The starting design is a 120-residue nanobody that lies across the helices of a tetratricopeptide repeat protein from Cyanophyceae. Every structure here is a model, and every binding outcome is computed rather than measured.

Target sequence: MSQQLPSITLQTSTAQMALSLLESGNYHQALQVFQQVADRDRTLDDSVNQAVCLLHLDQPEAALEICNQTLELSAAHPQAWLFKGVALYRLGQYDEAYACYAQAAAIADQQTPHPTQRPWARCWQALKTVTKRFSA

Starting binder sequence: QVKLQQSGGGLVQPGGSLRLSCAASESVIRSNIVGWYRQAPGNQRELVATIIPDGSTYYADSVKGRFTISRDNAKNTVYLQMNNLEPGDTAVYYCNLIDLRRLSNPKFYWGQGTQVTVSS

Modelled complex:
Amino acid sequence: MSQQLPSITLQTSTAQMALSLLESGNYHQALQVFQQVADRDRTLDDSVNQAVCLLHLDQPEAALEICNQTLELSAAHPQAWLFKGVALYRLGQYDEAYACYAQAAAIADQQTPHPTQRPWARCWQALKTVTKRFSA
Amino acid sequence: QVKLQQSGGGLVQPGGSLRLSCAASESVIRSNIVGWYRQAPGNQRELVATIIPDGSTYYADSVKGRFTISRDNAKNTVYLQMNNLEPGDTAVYYCNLIDLRRLSNPKFYWGQGTQVTVSS
């Protein structure tokens, strides 16, 4: 039977197909395609996008599990923290959800390479603070 | 792209009050996660307060009872009302928006920062 998916030998193309399905709102099909991505070709973003599919399909427990597994591999993944928070909120664990949202925002700030917004702004603010205190 | 324009900081005496504002360039405040963070010199940026789409709020223990996050969706603005300020509240304050309108591609936006100085 023909499938919408590319051949198995094009696993990176498979993940891109799954992402396209997710962005089109085809969450069930996207989930099936994400589940077919071989472990050796699977990125942390692919795992998080699978969790997003699960959240749209009202499976927050499974989404939480995937987000936790992703964070065990990299605690510095802002989207994994974000969607862990979404899953926890849907499970009624509100305080933990808020902590996850905060962690996502903090990590995203640290990883965003925007010279005028991050390195320059932090350096600029620190210099202003020191200069102002010495000027007083 | 969403832009966050902050205002409302300044120099205040201990025990005083300030209100910080963070205006978004788009109608995004109601539907997304919005928060206030602060960073003193030599410290990491820390969460101060968050408001989420259903209106629920969170506050760091250090500011509970003194600070209130609120929003005005018609003005696309989120506020931080800061009462009974202490010298330890001196920091640059940043608003943050986590844009969840597209879960497959969430975006993180930061305001440029507003200095708050509480003189001792």
């Amino acid at each position: 039977m023909s499938q919408q998916l590319p051949s198995i030998t094009l696993q990176t193309s498979t993940a891109q197909m799954a992402l396209s399905l997710l962005e089109s709102g085809n969450y069930h099909q996207a989930l099936q395609v994400f589940q077919q991505v071989a472990d050796r070709d699977r990125t942390l973003d692919d795992s998080v996008n699978q969790a997003v599919c699960l959240l749209h399909l009202d499976q927050p427990e499974a989404a939480l599990e995937i987000c936790n597994q992703t964070l065990e591999l990299s605690a510095a993944h802002p989207q994994a923290w974000l969607f862990k928070g979404v899953a926890l909120y849907r499970l009624g664990q509100y305080d933990e959800a808020y902590a996850c949202y905060a962690q996502a925002a903090a990590i995203a700030d640290q990883q965003t390479p925007h010279p005028t917004q991050r390195p320059w702004a932090r350096c600029w603010q620190a210099l202003k603070t020191v200069t102002k205190r010495f000027s007083a | 792209q969403v832009k966050l324009q902050q205002s409302g900081g300044g120099l205040v005496q201990p025990g005083g009050s300030l209100r910080l504002s963070c205006a978004a360039s788009e109608s995004v405040i109601r539907s997304n996660i919005v928060g206030w963070y602060r960073q003193a010199p030599g410290n990491q940026r820390e969460l101060v307060a968050t408001i989420i789409p259903d209106g629920s709020t969170y506050y760091a223990d250090s500011v509970k009872g003194r600070f209130t996050i609120s929003r005005d969706n018609a003005k696309n603005t989120v506020y931080l009302q800061m009462n009974n300020l202490e010298p330890g509240d001196t920091a640059v304050y940043y608003c943050n928006l986590i844009d969840l309108r597209r879960l497959s591609n969430p975006k993180f936006y930061w305001g440029q920062g507003t200095q708050v100085t509480v003189s001792s």

Numbering runs sequentially along each chain and follows no antibody scheme. The binder's CDR3 covers target Leu82 and Phe83 with Ile98, Leu100, Leu103 and Pro106, and lays Phe108 over target Ala104, Ala105 and Ala108. CDR1 and CDR2 meet a cluster of target tyrosines, Tyr89, Tyr98 and Tyr101, while the framework reaches target Ala102, Ala105 and Asp109. This is the initial working design, to which mutations are applied until another displaces it.

The first design combines Tyr58Met and Arg102Lys. Binder Tyr58 rests on target Tyr98, and Arg102 only grazes target Glu23. Carrying both mutations, the binder is predicted to bind about as well as the working design, so neither is kept. Met58 touches target Asp95 as well as Tyr98, and Lys102 forms a salt bridge with target Glu23, but these additions bring no evident benefit.

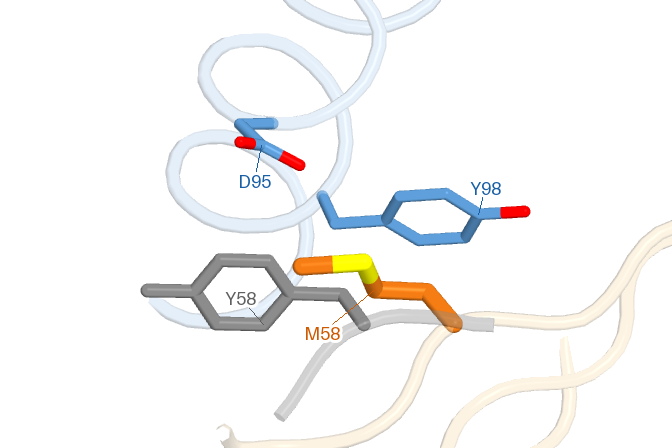
Tyr58Met beside target Asp95 and Tyr98, with the old side chain in gray, the new one in orange and the target's residues in blue. Only one of the repeated predictions is pictured each time, with dashes for its possible hydrogen bonds; only those that persist from model to model count as bonds in the text.

The next design makes Leu100Met and Phe108Tyr in CDR3, where Leu100 touches target Leu82 and Phe108 covers the target's alanine patch. In predicted binding, the pair far outperforms the working design and takes its place. Met100 extends to target Phe83, Tyr108 adds target Pro78, and binder Ser104 gains a hydrogen bond to target Glu23. Fuller coverage of a nonpolar surface is a plausible reason, though neither mutation is tested alone.

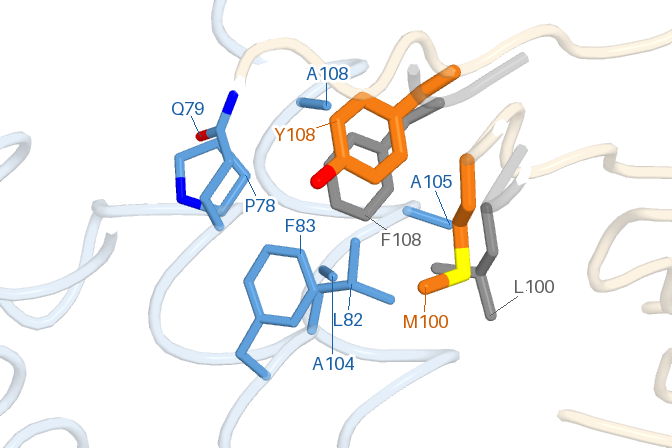
Phe108Tyr and Leu100Met among target Pro78, Leu82, Phe83, Ala104, Ala105 and Ala108.

Tyr58Ser removes a ring lying on target Tyr98, while Ser104Arg replaces the serine bonded to target Glu23. Against the target, they make for a much worse predicted binder. Ser58 still touches Tyr98. Arg104 reaches target Leu22 and forms a salt bridge with Glu23, but binder Arg102 loses the one it has there in the working design. The new charge pair may merely replace the old, while serine buries less surface than tyrosine.

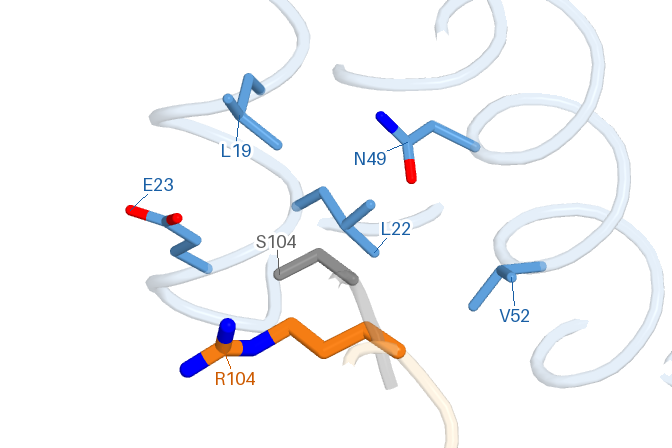
Ser104Arg near target Leu19, Leu22, Glu23, Asn49 and Val52.

Arg102Leu replaces the arginine paired with target Glu23, and Tyr108Phe takes the hydroxyl off the ring covering target Pro78 and the alanines. Applied to the working design, they are roughly neutral for modelled binding and are not adopted. Leu102 makes no lasting contact, while Phe108 keeps all the tyrosine's partners. Both salt bridge and hydroxyl therefore seem dispensable, which hints that Met100 matters more in the earlier gain.

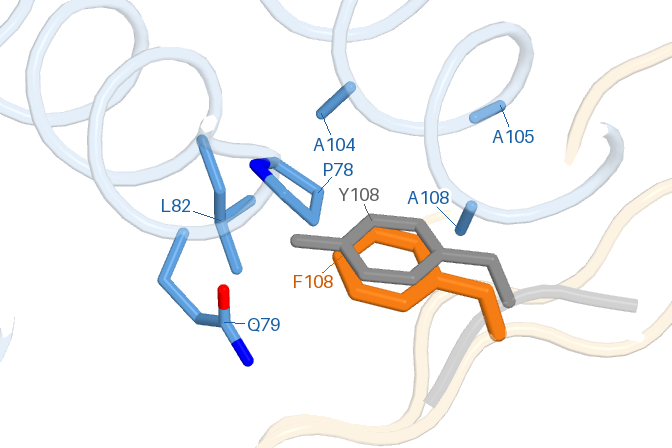
Tyr108Phe with target Pro78, Gln79, Leu82, Ala104, Ala105 and Ala108.

Ile33Asp and Tyr108Lys put charges in place of the CDR1 isoleucine on target Tyr101 and the ring on the alanine patch. Once they are in the sequence, affinity is expected to be far lower. The binder docks differently, with Asp33 hydrogen bonding to target Tyr89 and Tyr98 and Lys108 lying against target Ala126. The cost of burying charge on largely nonpolar surfaces could explain the move.

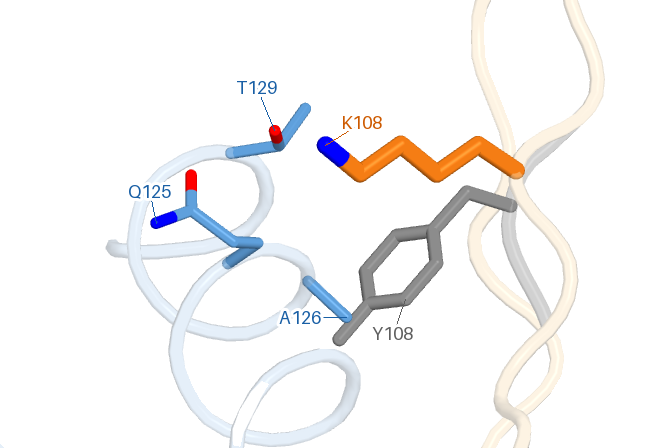
Tyr108Lys near target Gln125, Ala126 and Thr129, with the old binder laid onto the new pose.

In CDR2, Thr50Ser and Ser56Gly trim a threonine touching target Tyr98 and a serine hydrogen bonded to target Tyr89. Computed against the working design, the outcome is positive for binding, and both mutations are carried forward. Ser50 stays on Tyr98, and the backbone of Gly56 now hydrogen bonds to that same target residue. Glycine's flexibility may let the loop settle more closely, although its share cannot be separated from that of Ser50.

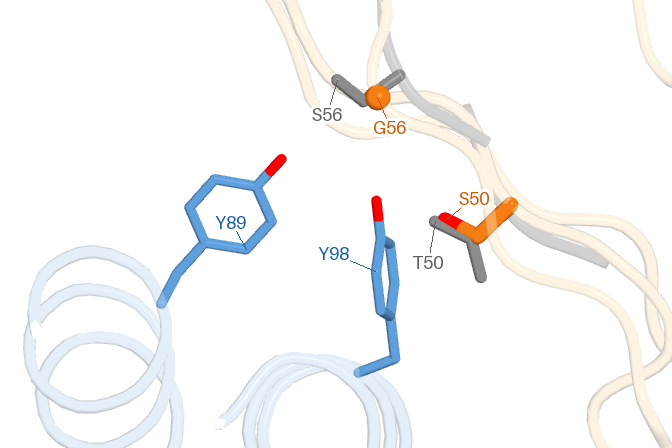
Ser56Gly and Thr50Ser beside target Tyr89 and Tyr98.

Ser50Asn and Tyr108Asn place amides where the binder meets target Tyr98 and the alanine patch, respectively. With these mutations, the modelled interaction is far weaker than that of the working design. No reliable binding arrangement emerges, so new contacts cannot be assigned. Asparagine, being short and polar, is probably a poor substitute for a broad ring over methyl groups.

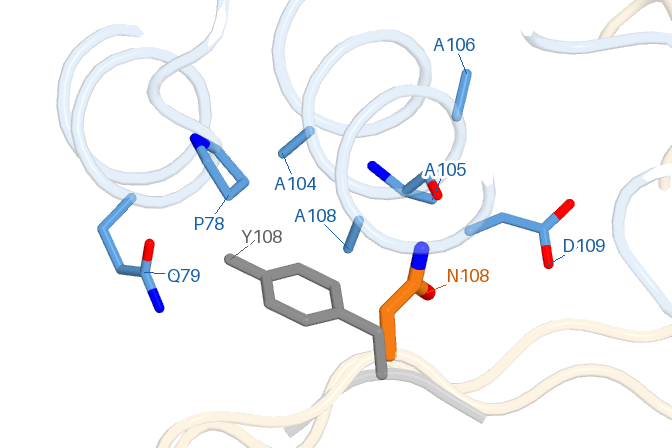
Tyr108Asn laid onto the earlier design's pose, near target Pro78, Ala104, Ala105 and Ala108.

Ile33Met and Tyr108Ile offer nonpolar replacements for the side chains on target Tyr101 and on Pro78 and the alanines. The predicted standing of this design is far below the working design's, and its placement on the target is uncertain. Hydrophobicity alone may not suffice at binder position 108, since branched isoleucine lacks a flat face, but Met33 could also contribute.

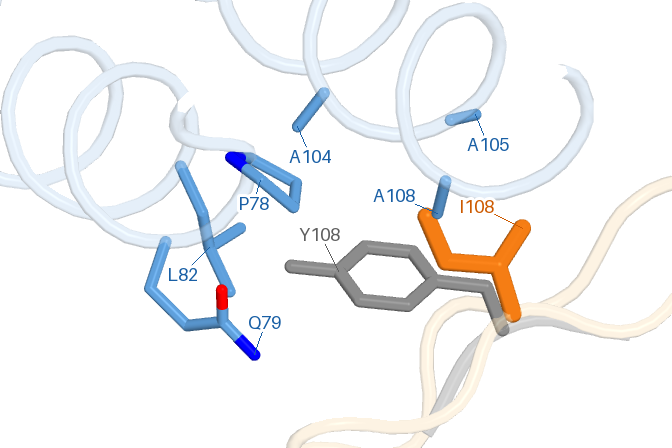
Tyr108Ile laid onto the earlier design's pose, near target Pro78, Leu82, Ala104, Ala105 and Ala108.

Ile52Trp enlarges the residue against target Tyr89 and Tyr98, while Tyr108Ser shrinks the one over the alanines. Together they give a much poorer binder in the prediction, with no dependable docking. Tryptophan may crowd the target's tyrosines, and serine would leave the alanine patch mostly bare; either could account for the loss.

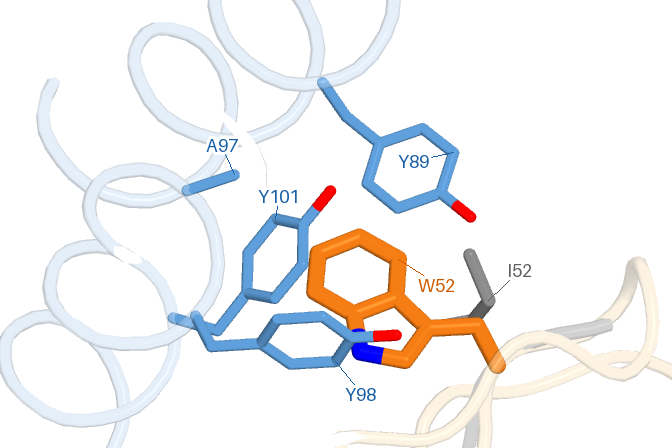
Ile52Trp laid onto the earlier design's pose, among target Tyr89, Ala97, Tyr98 and Tyr101.

Tyr58Met returns, now with Tyr108Leu. In the working design, Tyr58 touches target Asp95 and Tyr98, and Tyr108 spans target Pro78 and the alanines. The pair strongly disfavors predicted binding and leaves the interface unresolved. Because Met58 is tolerated in the first design, suspicion falls on Leu108, though that comparison involves a different background.

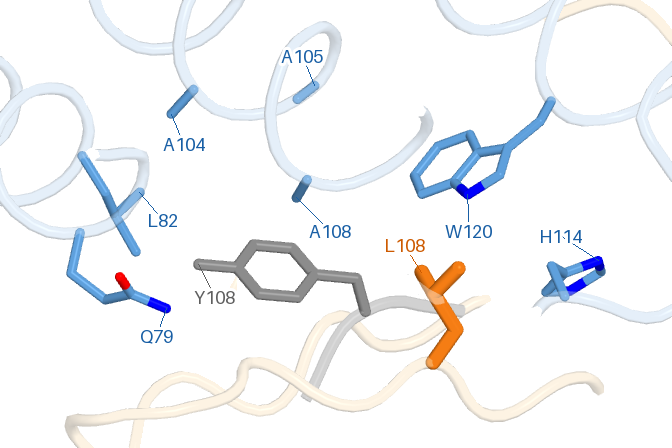
Tyr108Leu with target Gln79, Leu82, Ala104, Ala105, Ala108, His114 and Trp120.

Thr57Asp alters a residue whose backbone hydrogen bonds to target Tyr98, and Tyr108Lys again replaces the ring on the alanines. With both in place, expected affinity drops sharply, and the model offers no trustworthy contacts. Lysine's recurrence in a large loss suggests that the patch resists charge, while the effect of Asp57 remains unknown.

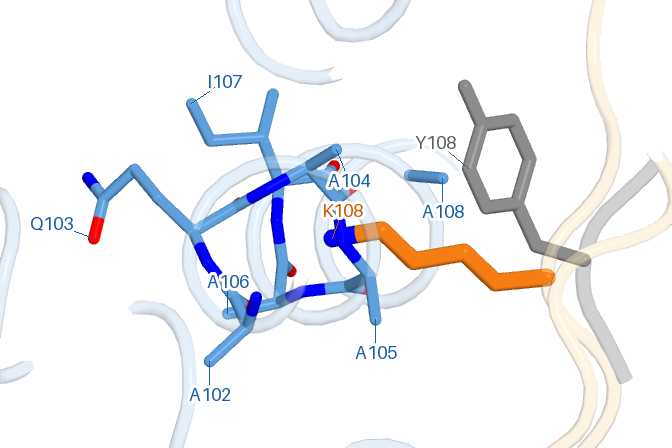
Tyr108Lys laid onto the earlier design's pose, along target residues Ala102 to Ala108.

Tyr58Ile and Tyr108Leu exchange the ring on target Asp95 and Tyr98 and the ring on the alanine patch for aliphatic side chains. The computed comparison with the working design is strongly negative for binding. Again the binder finds no well-defined position. Leu108 fares alike with different partners at position 58, consistent with a need for a ring at 108, although both designs also give up Tyr58.

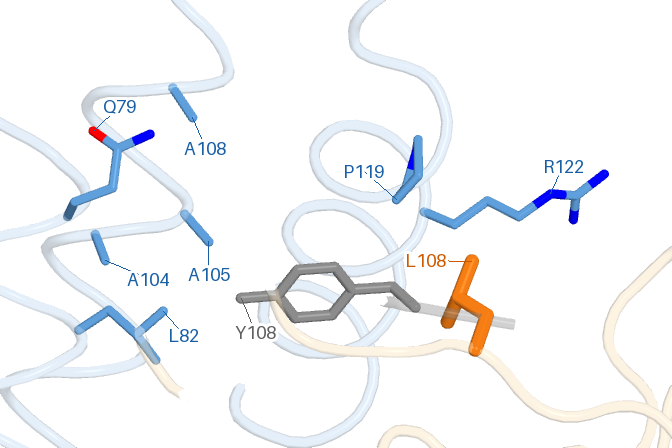
Tyr108Leu with target Gln79, Leu82, Ala104, Ala105, Ala108, Pro119 and Arg122.

Asp54Ser changes a residue that just brushes target Tyr89, and Tyr108Trp enlarges the ring over target Pro78 and the alanines. Carrying them, the binder forms a far weaker predicted interaction than the working design does. Ser54 remains marginal, and Trp108 adds target Gln79 and Leu82, but the binder shifts. Its Trp110 gains a hydrogen bond to target Asp109, while Leu47 leaves target Tyr98 and Tyr58 leaves target Asp95. The larger ring may gain local contact at the expense of the wider fit.

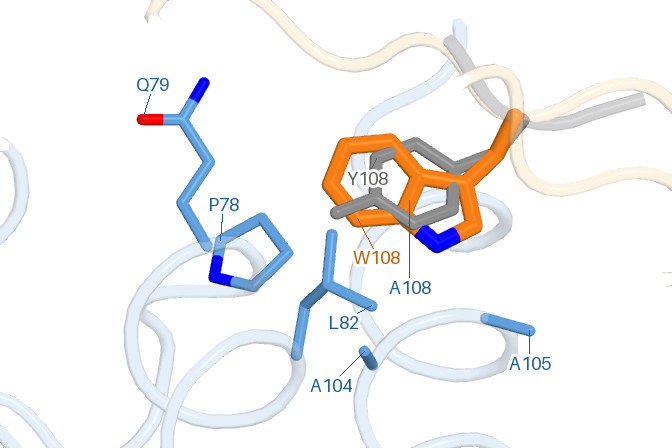
Tyr108Trp against target Pro78, Gln79, Leu82, Ala104, Ala105 and Ala108.

Another design pairs Ile52Thr with Leu103Trp. Ile52 leans on target Tyr89 and Tyr98, and Leu103 on target Val52, His56 and Phe83. This set outperforms the working design in modelled binding and succeeds it. Thr52 stays against both tyrosines and now hydrogen bonds to them, binder Asp54 closes in to bond with target Tyr89, and Trp103 adds target Leu55 to the leucine's contacts. The gain could come from satisfying the tyrosine hydroxyls, from broader nonpolar burial, or both.

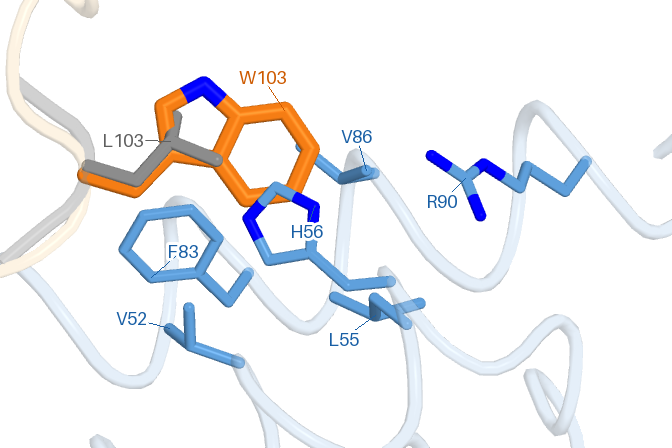
Leu103Trp among target Val52, Leu55, His56, Phe83, Val86 and Arg90.

Ser50Asn and Tyr58Asn change residues that both touch target Tyr98, with Tyr58 also on target Asp95. Against this target, they make for a far worse computed binder. Both asparagines still reach Tyr98, but the Asp95 contact goes, as does the hydrogen bond from binder Thr52 to Tyr98. With Tyr108 intact, this suggests that disturbing the fit around target Tyr98 is costly in itself.

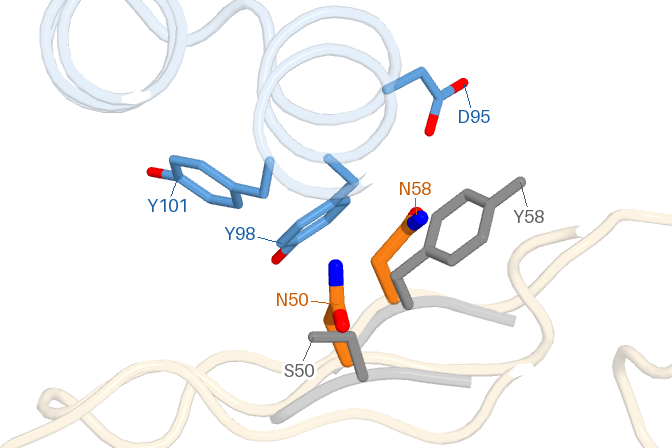
Tyr58Asn and Ser50Asn beside target Asp95, Tyr98 and Tyr101.

Thr52Ser trims the threonine bonded to target Tyr89 and Tyr98, and Trp103Met replaces the ring on target Val52, Leu55, His56 and Phe83. Applied together, they leave predicted binding about level, so the working design stands. Ser52 touches Tyr89 and bonds only to Tyr98, Met103 keeps the tryptophan's partners, and binder Met100 trades target Phe83 for Val86. A small hydroxyl-bearing residue at 52 and a far-reaching nonpolar one at 103 appear sufficient.

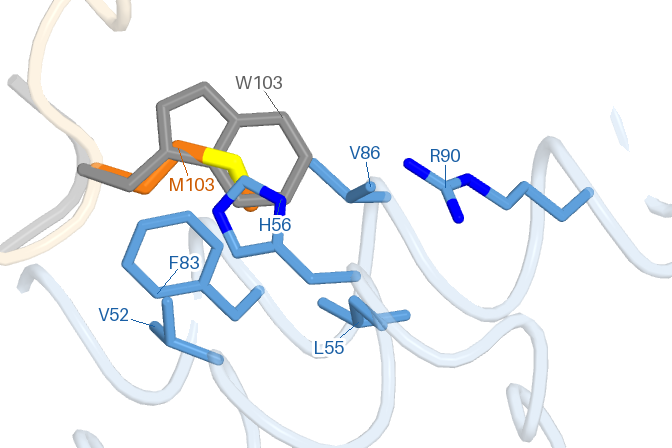
Trp103Met among target Val52, Leu55, His56, Phe83, Val86 and Arg90.

Ser104Tyr and Tyr108His replace the serine bonded to target Glu23 and the ring on the alanines. Once they are introduced, affinity is predicted to be much lower. The binder sits differently, with Tyr104 on target His56 and His108 lacking any consistent partner. Tyrosine may be too bulky beside Glu23, or histidine too polar for the patch; this design cannot distinguish the two.

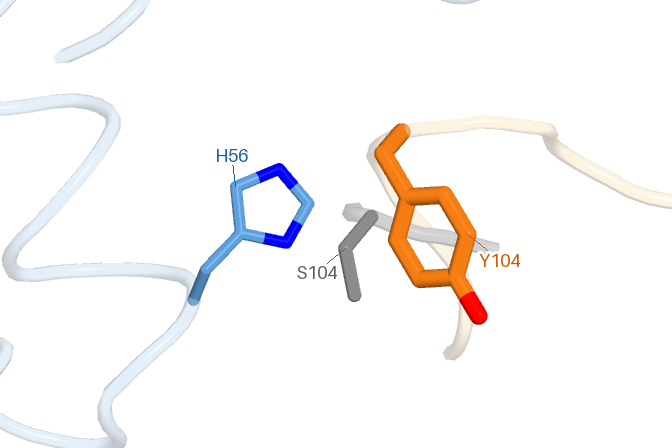
Ser104Tyr beside target His56, with the old binder laid onto the new pose.

The best design overall carries Thr50Ser, Ile52Thr, Ser56Gly, Leu100Met, Leu103Trp and Phe108Tyr. It is predicted to bind far better than the starting design, and its interface is modelled with confidence.

Final binder sequence: QVKLQQSGGGLVQPGGSLRLSCAASESVIRSNIVGWYRQAPGNQRELVASITPDGGTYYADSVKGRFTISRDNAKNTVYLQMNNLEPGDTAVYYCNLIDMRRWSNPKYYWGQGTQVTVSS

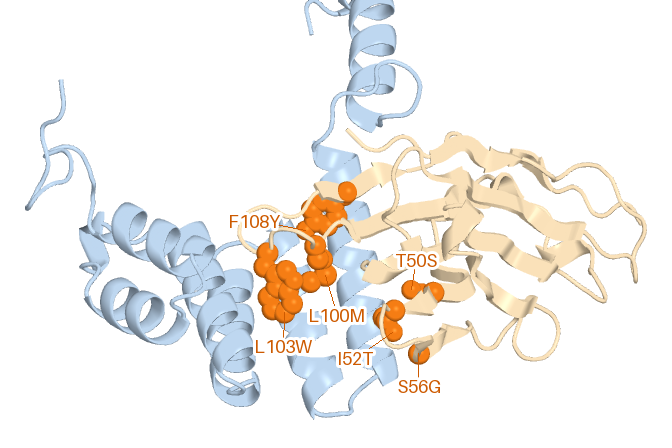
The whole final complex, with the target in pale blue, the binder in pale orange and the side chains that differ from the start as orange spheres.

The predictions favor tyrosine or phenylalanine at binder position 108, over target Ala104, Ala105 and Ala108. Every design with another residue there fares far worse, although each also carries a second mutation. The neighboring target surface, from Leu82 and Phe83 to Val52 and Leu55, appears to suit nonpolar side chains with reach: methionine at binder position 100 and tryptophan or methionine at 103, supported by Ile98 and Pro106.

Around target Tyr89 and Tyr98, the favored binder has a compact CDR2 able to hydrogen bond, with Ser50, threonine or serine at 52, Asp54 and Gly56, flanked by a larger tyrosine or perhaps methionine at 58. Binder Ile33 on target Tyr101, Ser104 on target Glu23, and framework Tyr37, Leu47 and Trp110 complete the interface, though their individual worth is untested.

Salt bridges to target Glu23 show no clear predicted benefit. As far as paired mutations can tell, the predictions argue against charged, small polar, aliphatic or oversized residues at binder position 108, short polar ones at 58, asparagine at 50, and added bulk at 52 or 104.